# Designing a minibinder for a four helix bundle protein

The target is a four helix bundle protein from Candidatus Saccharibacteria bacterium.

Target sequence: MEGNSNDKPARSFKDLRVWQESYKLSIGIYKLCDSFPAHERYGLSSQMCRAAVSVSSNIAEGFGRRSAKEKDQFYSMANGSLTELENQILIARGINYATDKVAEKYLEQCATVHKMLITLQKVNKNRS

Starting binder: SLRENYGYDPNMSDEDKLDIAEYVIAMLLQGDGDPDDLSPEERADYDEAVRLKEEMLRKLAAR

Co-folded model of the target and the binder:
């Protein structure tokens, strides 16, 4: 009778809300980039998808590191990639590859992940 | 305490409190960790984080 695995503590980056939100963001950005003109395949589309994947990748890597210093370095890199993605979303809106509504949705997701990263970095730096 | 060891602030939003609680649990039991193997201070923090998580889940569900 193994039906209540939800009682288990979190054991993986996949259990962190910050990772889950960054993953959803990455999936959304891939879908958004599919709508861009074909000539952007190796331009803006590629750059945005790479930045989005880097956010969740650095969160996962940071969680997997043992030292607080290494964790902080990876979470800082995740935040840097998030800022790059925010800039690219603004560009996509400015050149009408994304509507204002779609861009605002993804910018709000970026802000959510950013706030969570700051909270994790604060907790991580106060670890004793 | 979560305040002393993890920078918990009782004036944080409920969502932030939940995120901290989940993160502390995950760090203390990273991998196949067992709460019973934690030091007394770590166990106290773990128990506090579990209580906080449960409280925040109930509070957020009621909104």
């Amino acid at each position: 009778m193994e039906g209540n695995s939800n009682d288990k503590p979190a054991r993986s980056f996949k259990d962190l809300r910050v990772w889950q939100e960054s993953y959803k963001l990455s999936i959304g950005i891939y879908k958004l980039c599919d709508s861009f003109p074909a000539h952007e395949r190796y331009g803006l589309s590629s750059q945005m998808c790479r930045a989005a994947v880097s956010v969740s990748s650095n969160i996962a890597e940071g969680f997997g590191r043992r030292s607080a210093k290494e964790k902080d370095q990876f979470y800082s890199m995740a935040n840097g990639s998030l800022t790059e993605l925010e800039n690219q979303i603004l560009i996509a809106r400015g050149i009408n590859y994304a509507t204002d509504k779609v861009a605002e949705k993804y910018l709000e997701q970026c802000a959510t992940v950013h706030k969570m990263l700051i909270t994790l970095q604060k907790v991580n730096k106060n670890r004793s | 305490s979560l305040r002393e060891n993890y920078g918990y602030d009782p004036n944080m939003s409920d969502e932030d409190k939940l995120d901290i609680a989940e993160y502390v649990i995950a760090m203390l039991l990273q991998g196949d960790g067992d709460p019973d193997d934690l030091s007394p201070e770590e166990r106290a923090d773990y128990d506090e984080a579990v209580r906080l998580k449960e409280e925040m889940l109930r509070k957020l569900a009621a909104r």

All structures and outcomes here are computed predictions rather than measurements.

## The binder's second helix

Round 1. What do E15V, A26E and L29N do to the starting binder?

Result: Predicted binding is weaker. Originally, binder Glu15 grazes target Arg17, while binder Ala26 and Leu29 rest against target Ala10/Phe63 and Pro9, respectively. Polar replacements may suit this nonpolar patch poorly, but the variant cannot be placed reliably.

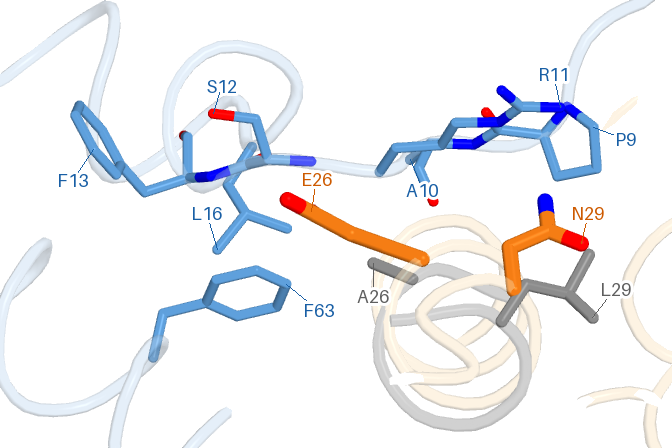
A26E and L29N are overlaid on the earlier pose near target Pro9, Ala10 and Phe63, with old side chains gray, new ones orange and target residues blue. These views use one predicted model apiece and draw its polar contacts as dashes; a bond that most other predictions lack is treated as absent in the text.

Round 2. How does A26M fare alone?

Result: It is predicted to be deleterious. No dependable pose emerges. Since methionine is nonpolar too, the space that alanine fills beside target Ala10 and Phe63 may be too small for it.

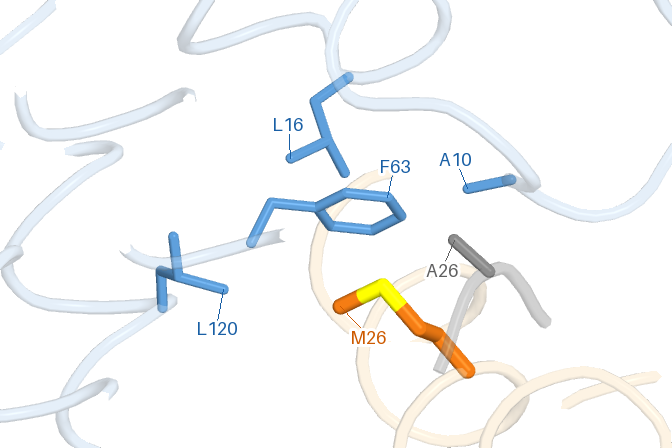
A26M is shown with target Ala10, Leu16 and Phe63.

Round 3. What about M27L, one position along?

Result: The change is predicted to be neutral, so the starting design remains the current lead. Methionine only brushes the target, whereas leucine settles against target Lys71 and Arg127, and binder Tyr23 gains a hydrogen bond to target Asn124. The added contacts bring no clear advantage.

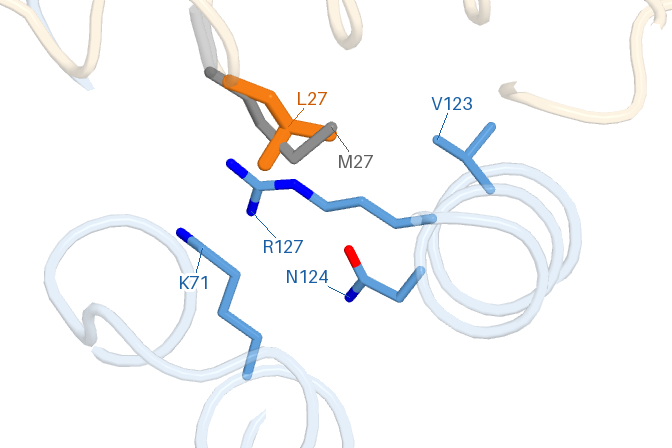
M27L is shown with target Lys71, Asn124 and Arg127.

## The first helix and the loops

Round 4. What happens with E4A, M12E and D34E?

Result: Predicted binding is stronger, and all three are kept. Binder Glu34, in a loop, forms a salt bridge with target Arg11 that the shorter aspartate lacked. In the first helix, binder position 4 shifts its light touch from target Asn126 to Ser128, while binder position 12 still grazes target Lys122. Better charge pairing may help, but no change is isolated.

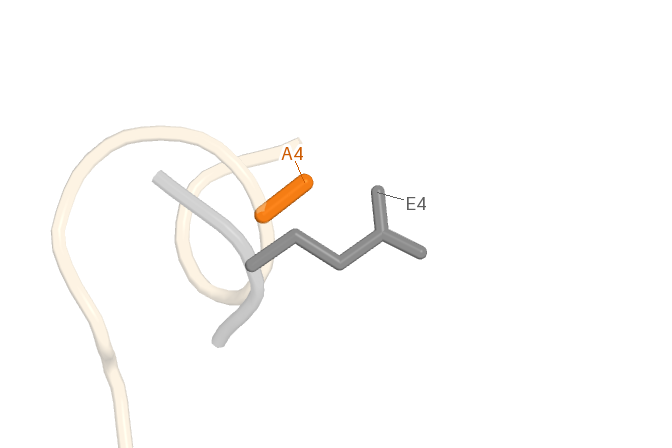
E4A is shown with no target residue close enough to draw.

Round 5. Does the loop change G7L matter?

Result: Predicted binding is about the same, and glycine stays. Leucine loses glycine's faint contact with target Asn126. Binder Tyr6 and Ile20 also lose packing against target Arg127 and Val123, respectively, at no evident cost.

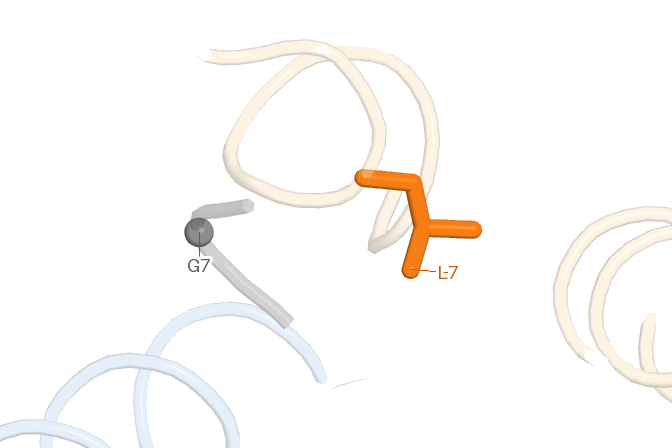
G7L is shown with the old binder overlaid on the new pose and no target residue nearby.

## Around target Arg17

Round 6. What does D19T do in the second helix?

Result: The design is predicted to bind far better and becomes the current lead. Aspartate's salt bridge with target Arg17 gives way to a hydrogen bond, and threonine also nestles against target Met116 and Thr119. Binder Leu18 now meets target Arg17, and binder Glu22 reaches target Leu16 and the Arg17 backbone, although binder Asp16 loses its salt bridge to target Lys115. With both a hydroxyl and a methyl group, threonine probably suits this partly polar, partly greasy site and helps its neighbors settle.

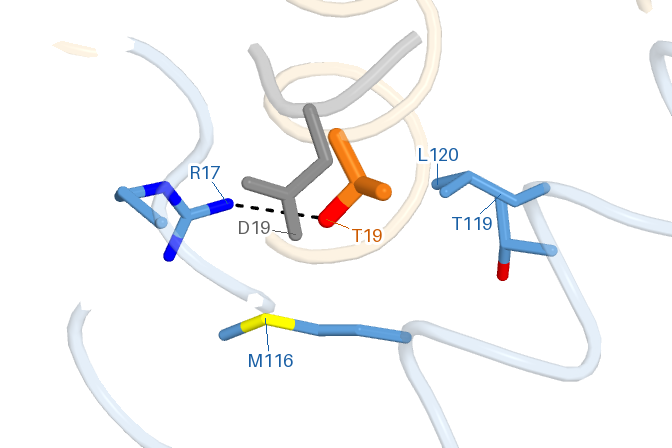
D19T is shown with target Arg17, Met116 and Thr119.

Round 7. How do L18M, T19V and E34K fare together?

Result: Predicted binding is much weaker. Binder Met18 still lies against target Arg17, and binder position 34 has no stable contact before or after. Binder Val19 keeps target Thr119 but loses Met116 and the Arg17 hydrogen bond, while binder Glu22 and Leu29 also lose contacts. Valine resembles threonine but has no hydroxyl, a plausible cause that this combination cannot confirm.

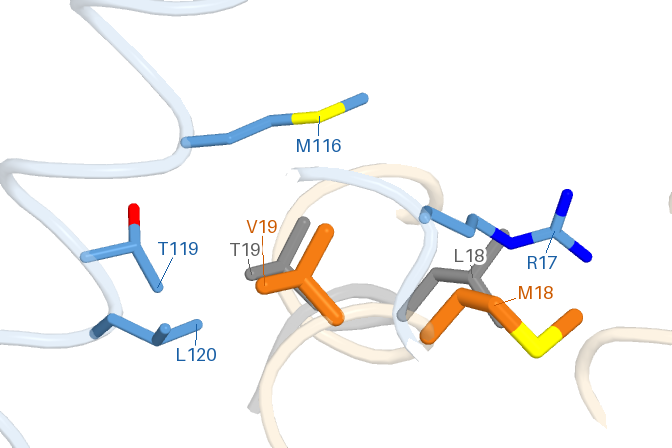
T19V and L18M are shown with target Arg17, Met116 and Thr119.

Round 8. What follows from G7S, E12V and E22V?

Result: The set is predicted to be strongly deleterious. In the current lead, binder Gly7 skims target Asn126, and binder Glu12 and Glu22 form salt bridges with target Lys122 and Arg17, respectively. Valine can supply neither bridge, which may explain the loss, though the variant's placement is uncertain.

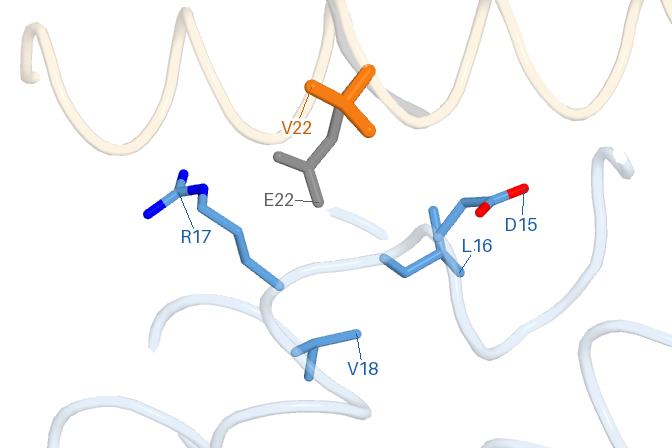
E22V is overlaid on the earlier pose near target Leu16 and Arg17.

## Around target Phe63, Lys71 and Arg11

Round 9. What is the effect of I20M, M27L and G33K?

Result: They are predicted to be beneficial, and all enter the current lead. Binder Leu27 adds target Lys71 to the Arg127 contact that methionine now makes. Binder Met20 keeps target Val123 but gives up Thr119, and binder Lys33 loses glycine's slight touch on target Arg11. M27L alone was neutral earlier, so these contacts leave the source of the gain unclear.

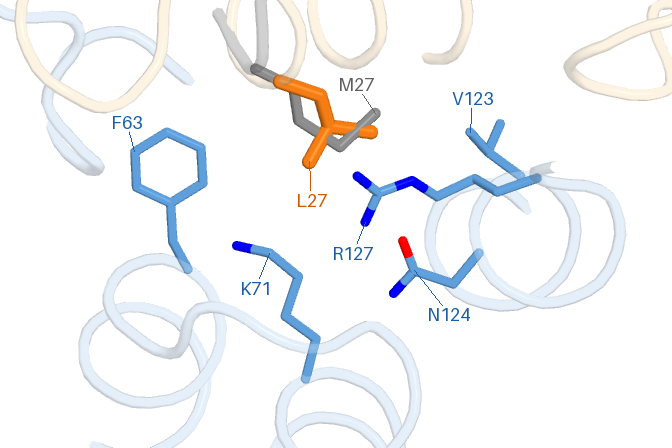
M27L is shown with target Phe63, Lys71 and Arg127.

Round 10. How does L29M compare?

Result: It is predicted to be neutral, and leucine is retained. Packing moves from target Arg11 to Pro9, apparently an even trade.

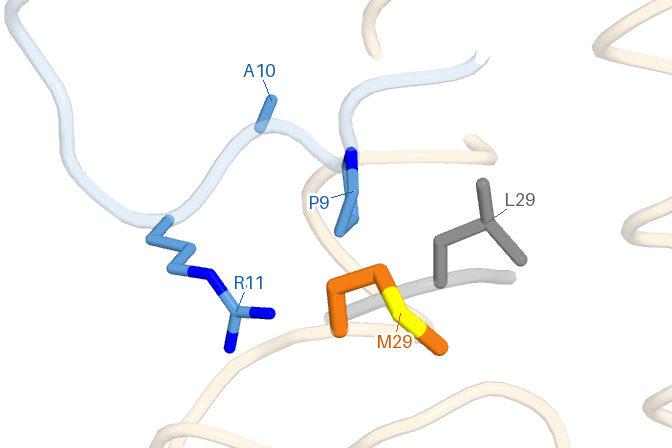
L29M is shown with target Pro9, Ala10 and Arg11.

Round 11. What do D16E, Y23W and Q30F bring?

Result: The variant is predicted to bind far worse. Binder Glu16 loses the salt bridge to target Lys115 that aspartate has by now regained. Binder Trp23 retains most of tyrosine's packing but not its hydrogen bond to target Tyr75. Binder Phe30 lies on target Gly64 and Arg66, giving up glutamine's hydrogen bonds to target Lys71 and the Phe63 backbone. Added bulk seems a poor substitute for these polar links.

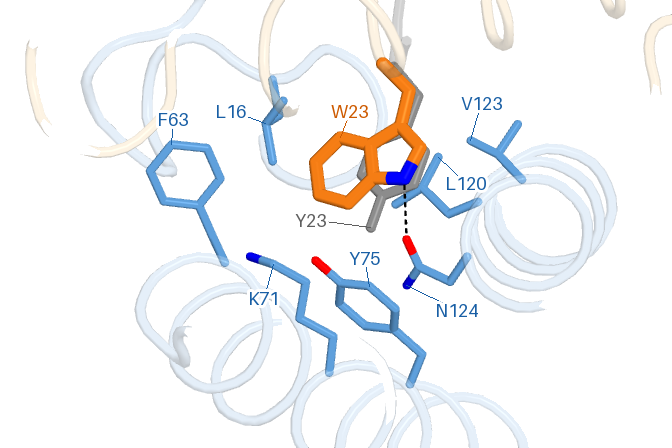
Y23W is shown with target Leu16, Phe63, Tyr75 and Asn124.

Round 12. What happens with L27G?

Result: Predicted binding is far weaker. Leucine leans on target Lys71 and Arg127, whereas glycine scarcely reaches target Phe63. The long hydrocarbon stems of lysine and arginine probably reward a nonpolar partner, and glycine may also loosen the helix.

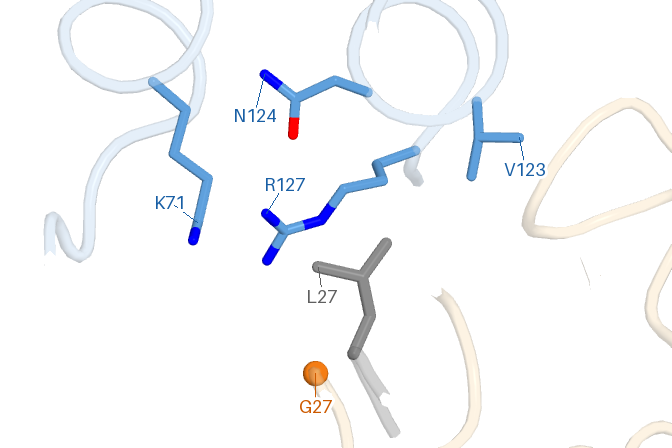
L27G is shown with target Lys71 and Arg127.

Round 13. How do E15R, Q30N and D32N affect the design?

Result: It is predicted to bind worse. Binder Asn30, perhaps too short, loses glutamine's hydrogen bonds to target Phe63 and Lys71, while binder Asn32 gains just a glancing contact with target Arg11. Binder positions 15, 19 and 22 all lose hydrogen bonds to target Arg17, possibly because the new arginine repels it.

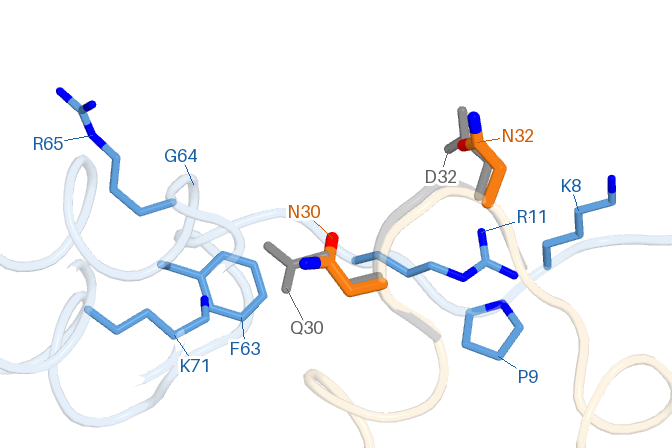
Q30N and D32N are shown with target Arg11, Phe63 and Lys71.

## The second helix and its flanking loops

Round 14. What comes of E15L, L18F and E22I?

Result: They are predicted to be highly deleterious. All three original binder residues engage target Arg17, and the variant has no trustworthy pose. An entirely nonpolar set would probably leave that arginine's charge without a partner.

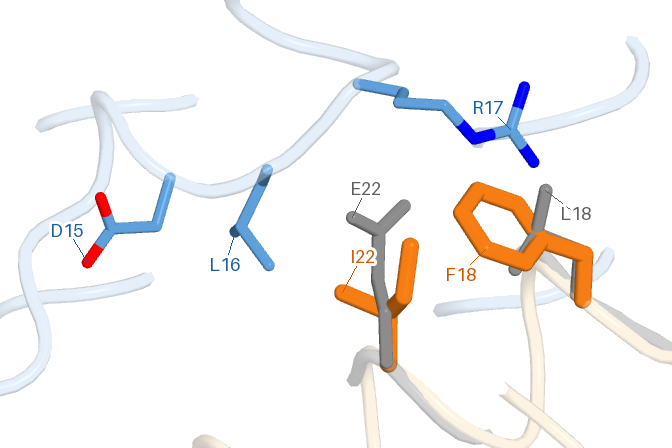
E22I and L18F are overlaid on the earlier pose near target Leu16 and Arg17.

Round 15. What if E34D restores the original loop residue?

Result: Predicted binding is essentially unchanged, and glutamate stays. Neither residue holds a steady target contact, so the salt bridge from round 4 appears unnecessary here.

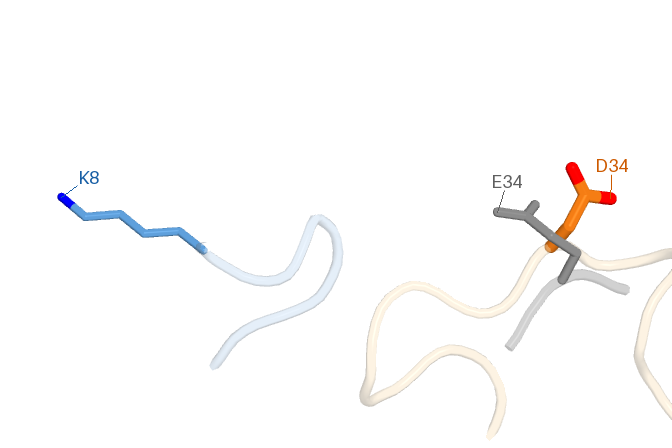
E34D is shown with target Lys8.

Round 16. How does the binder respond to D16G, E22W and Y23W?

Result: It is predicted to bind much worse. The changes remove the acidic partners of target Lys115 and Arg17, along with the tyrosine bonded to target Tyr75. Any of these could matter, and there is no reliable pose to help decide.

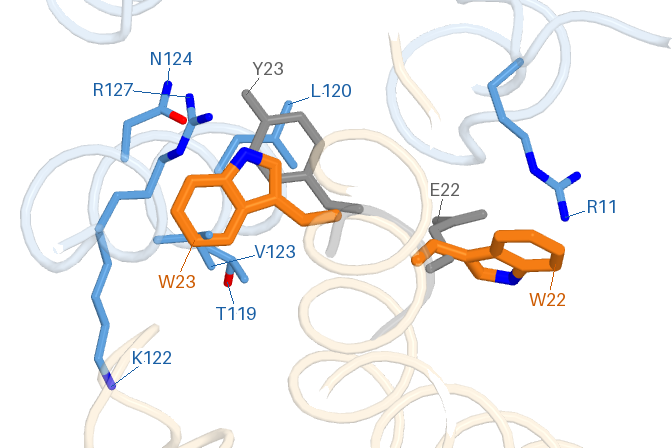
Y23W and E22W are overlaid on the earlier pose, with target Leu120, Val123 and Asn124 drawn.

Round 17. What about E22T, L29M and E34D?

Result: Predicted binding is much weaker. Binder Thr22 only skims target Asp15 and Arg17, losing glutamate's packing, hydrogen bond and salt bridge, and binder Thr19 loses its bond to target Arg17. Binder Met29 shifts to target Pro9, binder Asp34 stays free, and binder Glu54 nears the like-charged target Asp7. Since L29M and E34D are each neutral alone, E22T is the likeliest cause.

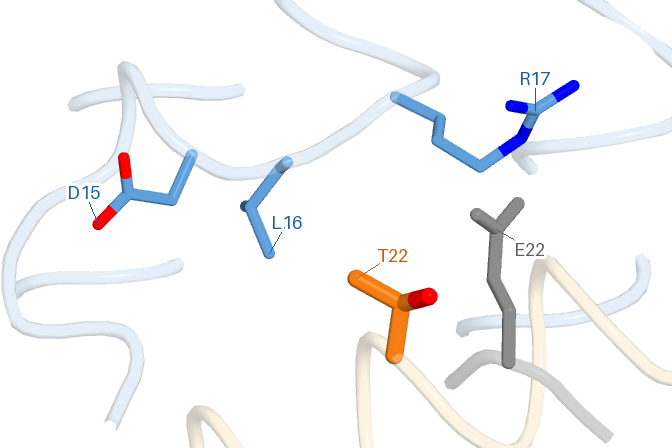
E22T is shown with target Asp15, Leu16 and Arg17.

Round 18. Where do D16M, L18I and L27F take the design?

Result: The combination is predicted to be strongly deleterious. Binder Ile18 and Phe27 keep their predecessors' partners. Binder Met16 touches target Lys115 and Met116 but cannot form aspartate's salt bridge, and target Arg17 loses its hydrogen bond with binder Thr19 and its packing with binder Glu22. The new nonpolar contacts apparently do not compensate.

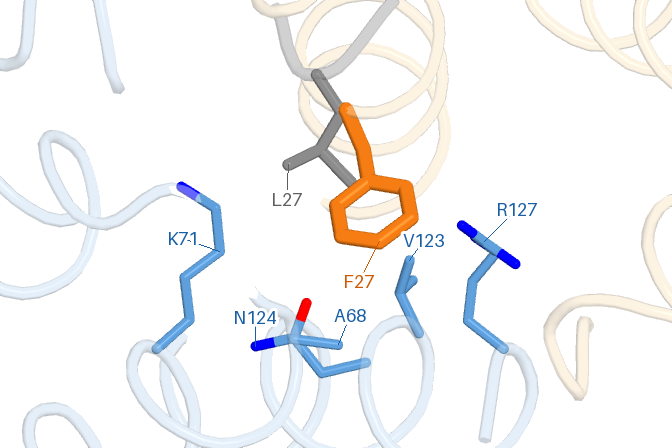
L27F is shown with target Lys71, Val123 and Arg127.

Round 19. What do D9E, E15Y and Y23H do?

Result: The design is predicted to bind far worse. Of tyrosine's broad contacts, binder His23 keeps only target Leu120, suggesting that the smaller, more polar ring fills the site poorly. Binder Tyr15 meets target Met116 and binder Glu9 grazes target Lys122, but binder positions 15, 19 and 22 lose their hydrogen bonds to target Arg17, so the blame may be shared.

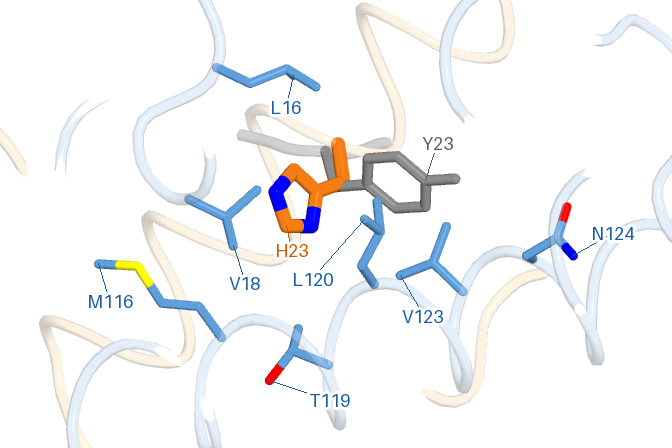
Y23H is shown with target Leu16, Leu120 and Val123.

## The whole interface

The best design comes from round 9 and is predicted to bind far better than the start, with a confidently modeled interface. It carries E4A, M12E, D19T, I20M, M27L, G33K and D34E.

Final binder: SLRANYGYDPNESDEDKLTMAEYVIALLLQGDKEPDDLSPEERADYDEAVRLKEEMLRKLAAR

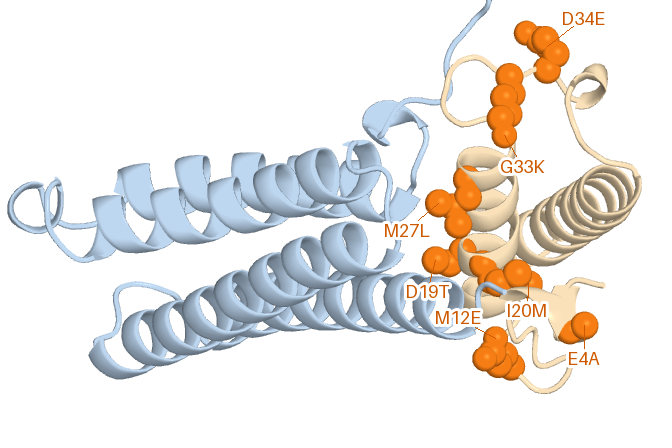
The final complex shows the target in pale blue and the binder in pale orange, with changed side chains as orange spheres.

The predictions favor an interface built on the binder's second helix. Around target Arg17, they favor a small side chain that both packs and hydrogen bonds at binder position 19, ideally threonine, and a long acidic one at 22. Binder Tyr23 covers the nonpolar patch of target Leu16, Phe63, Leu120 and Val123 while bonding to target Tyr75 and Asn124. The binder also appears best served by a small residue at 26, leucine at 27, aspartate at 16 and glutamine's polar reach at 30.

Single changes support the preferences at binder positions 19, 26 and 27, while the others are inferred from combinations. Positions 7, 29 and 34 tolerate the single changes tried. The predictions argue against enlarging position 26, stripping the side chain from 27, replacing the tyrosine at 23, or trading salt bridges and hydrogen bonds for nonpolar bulk.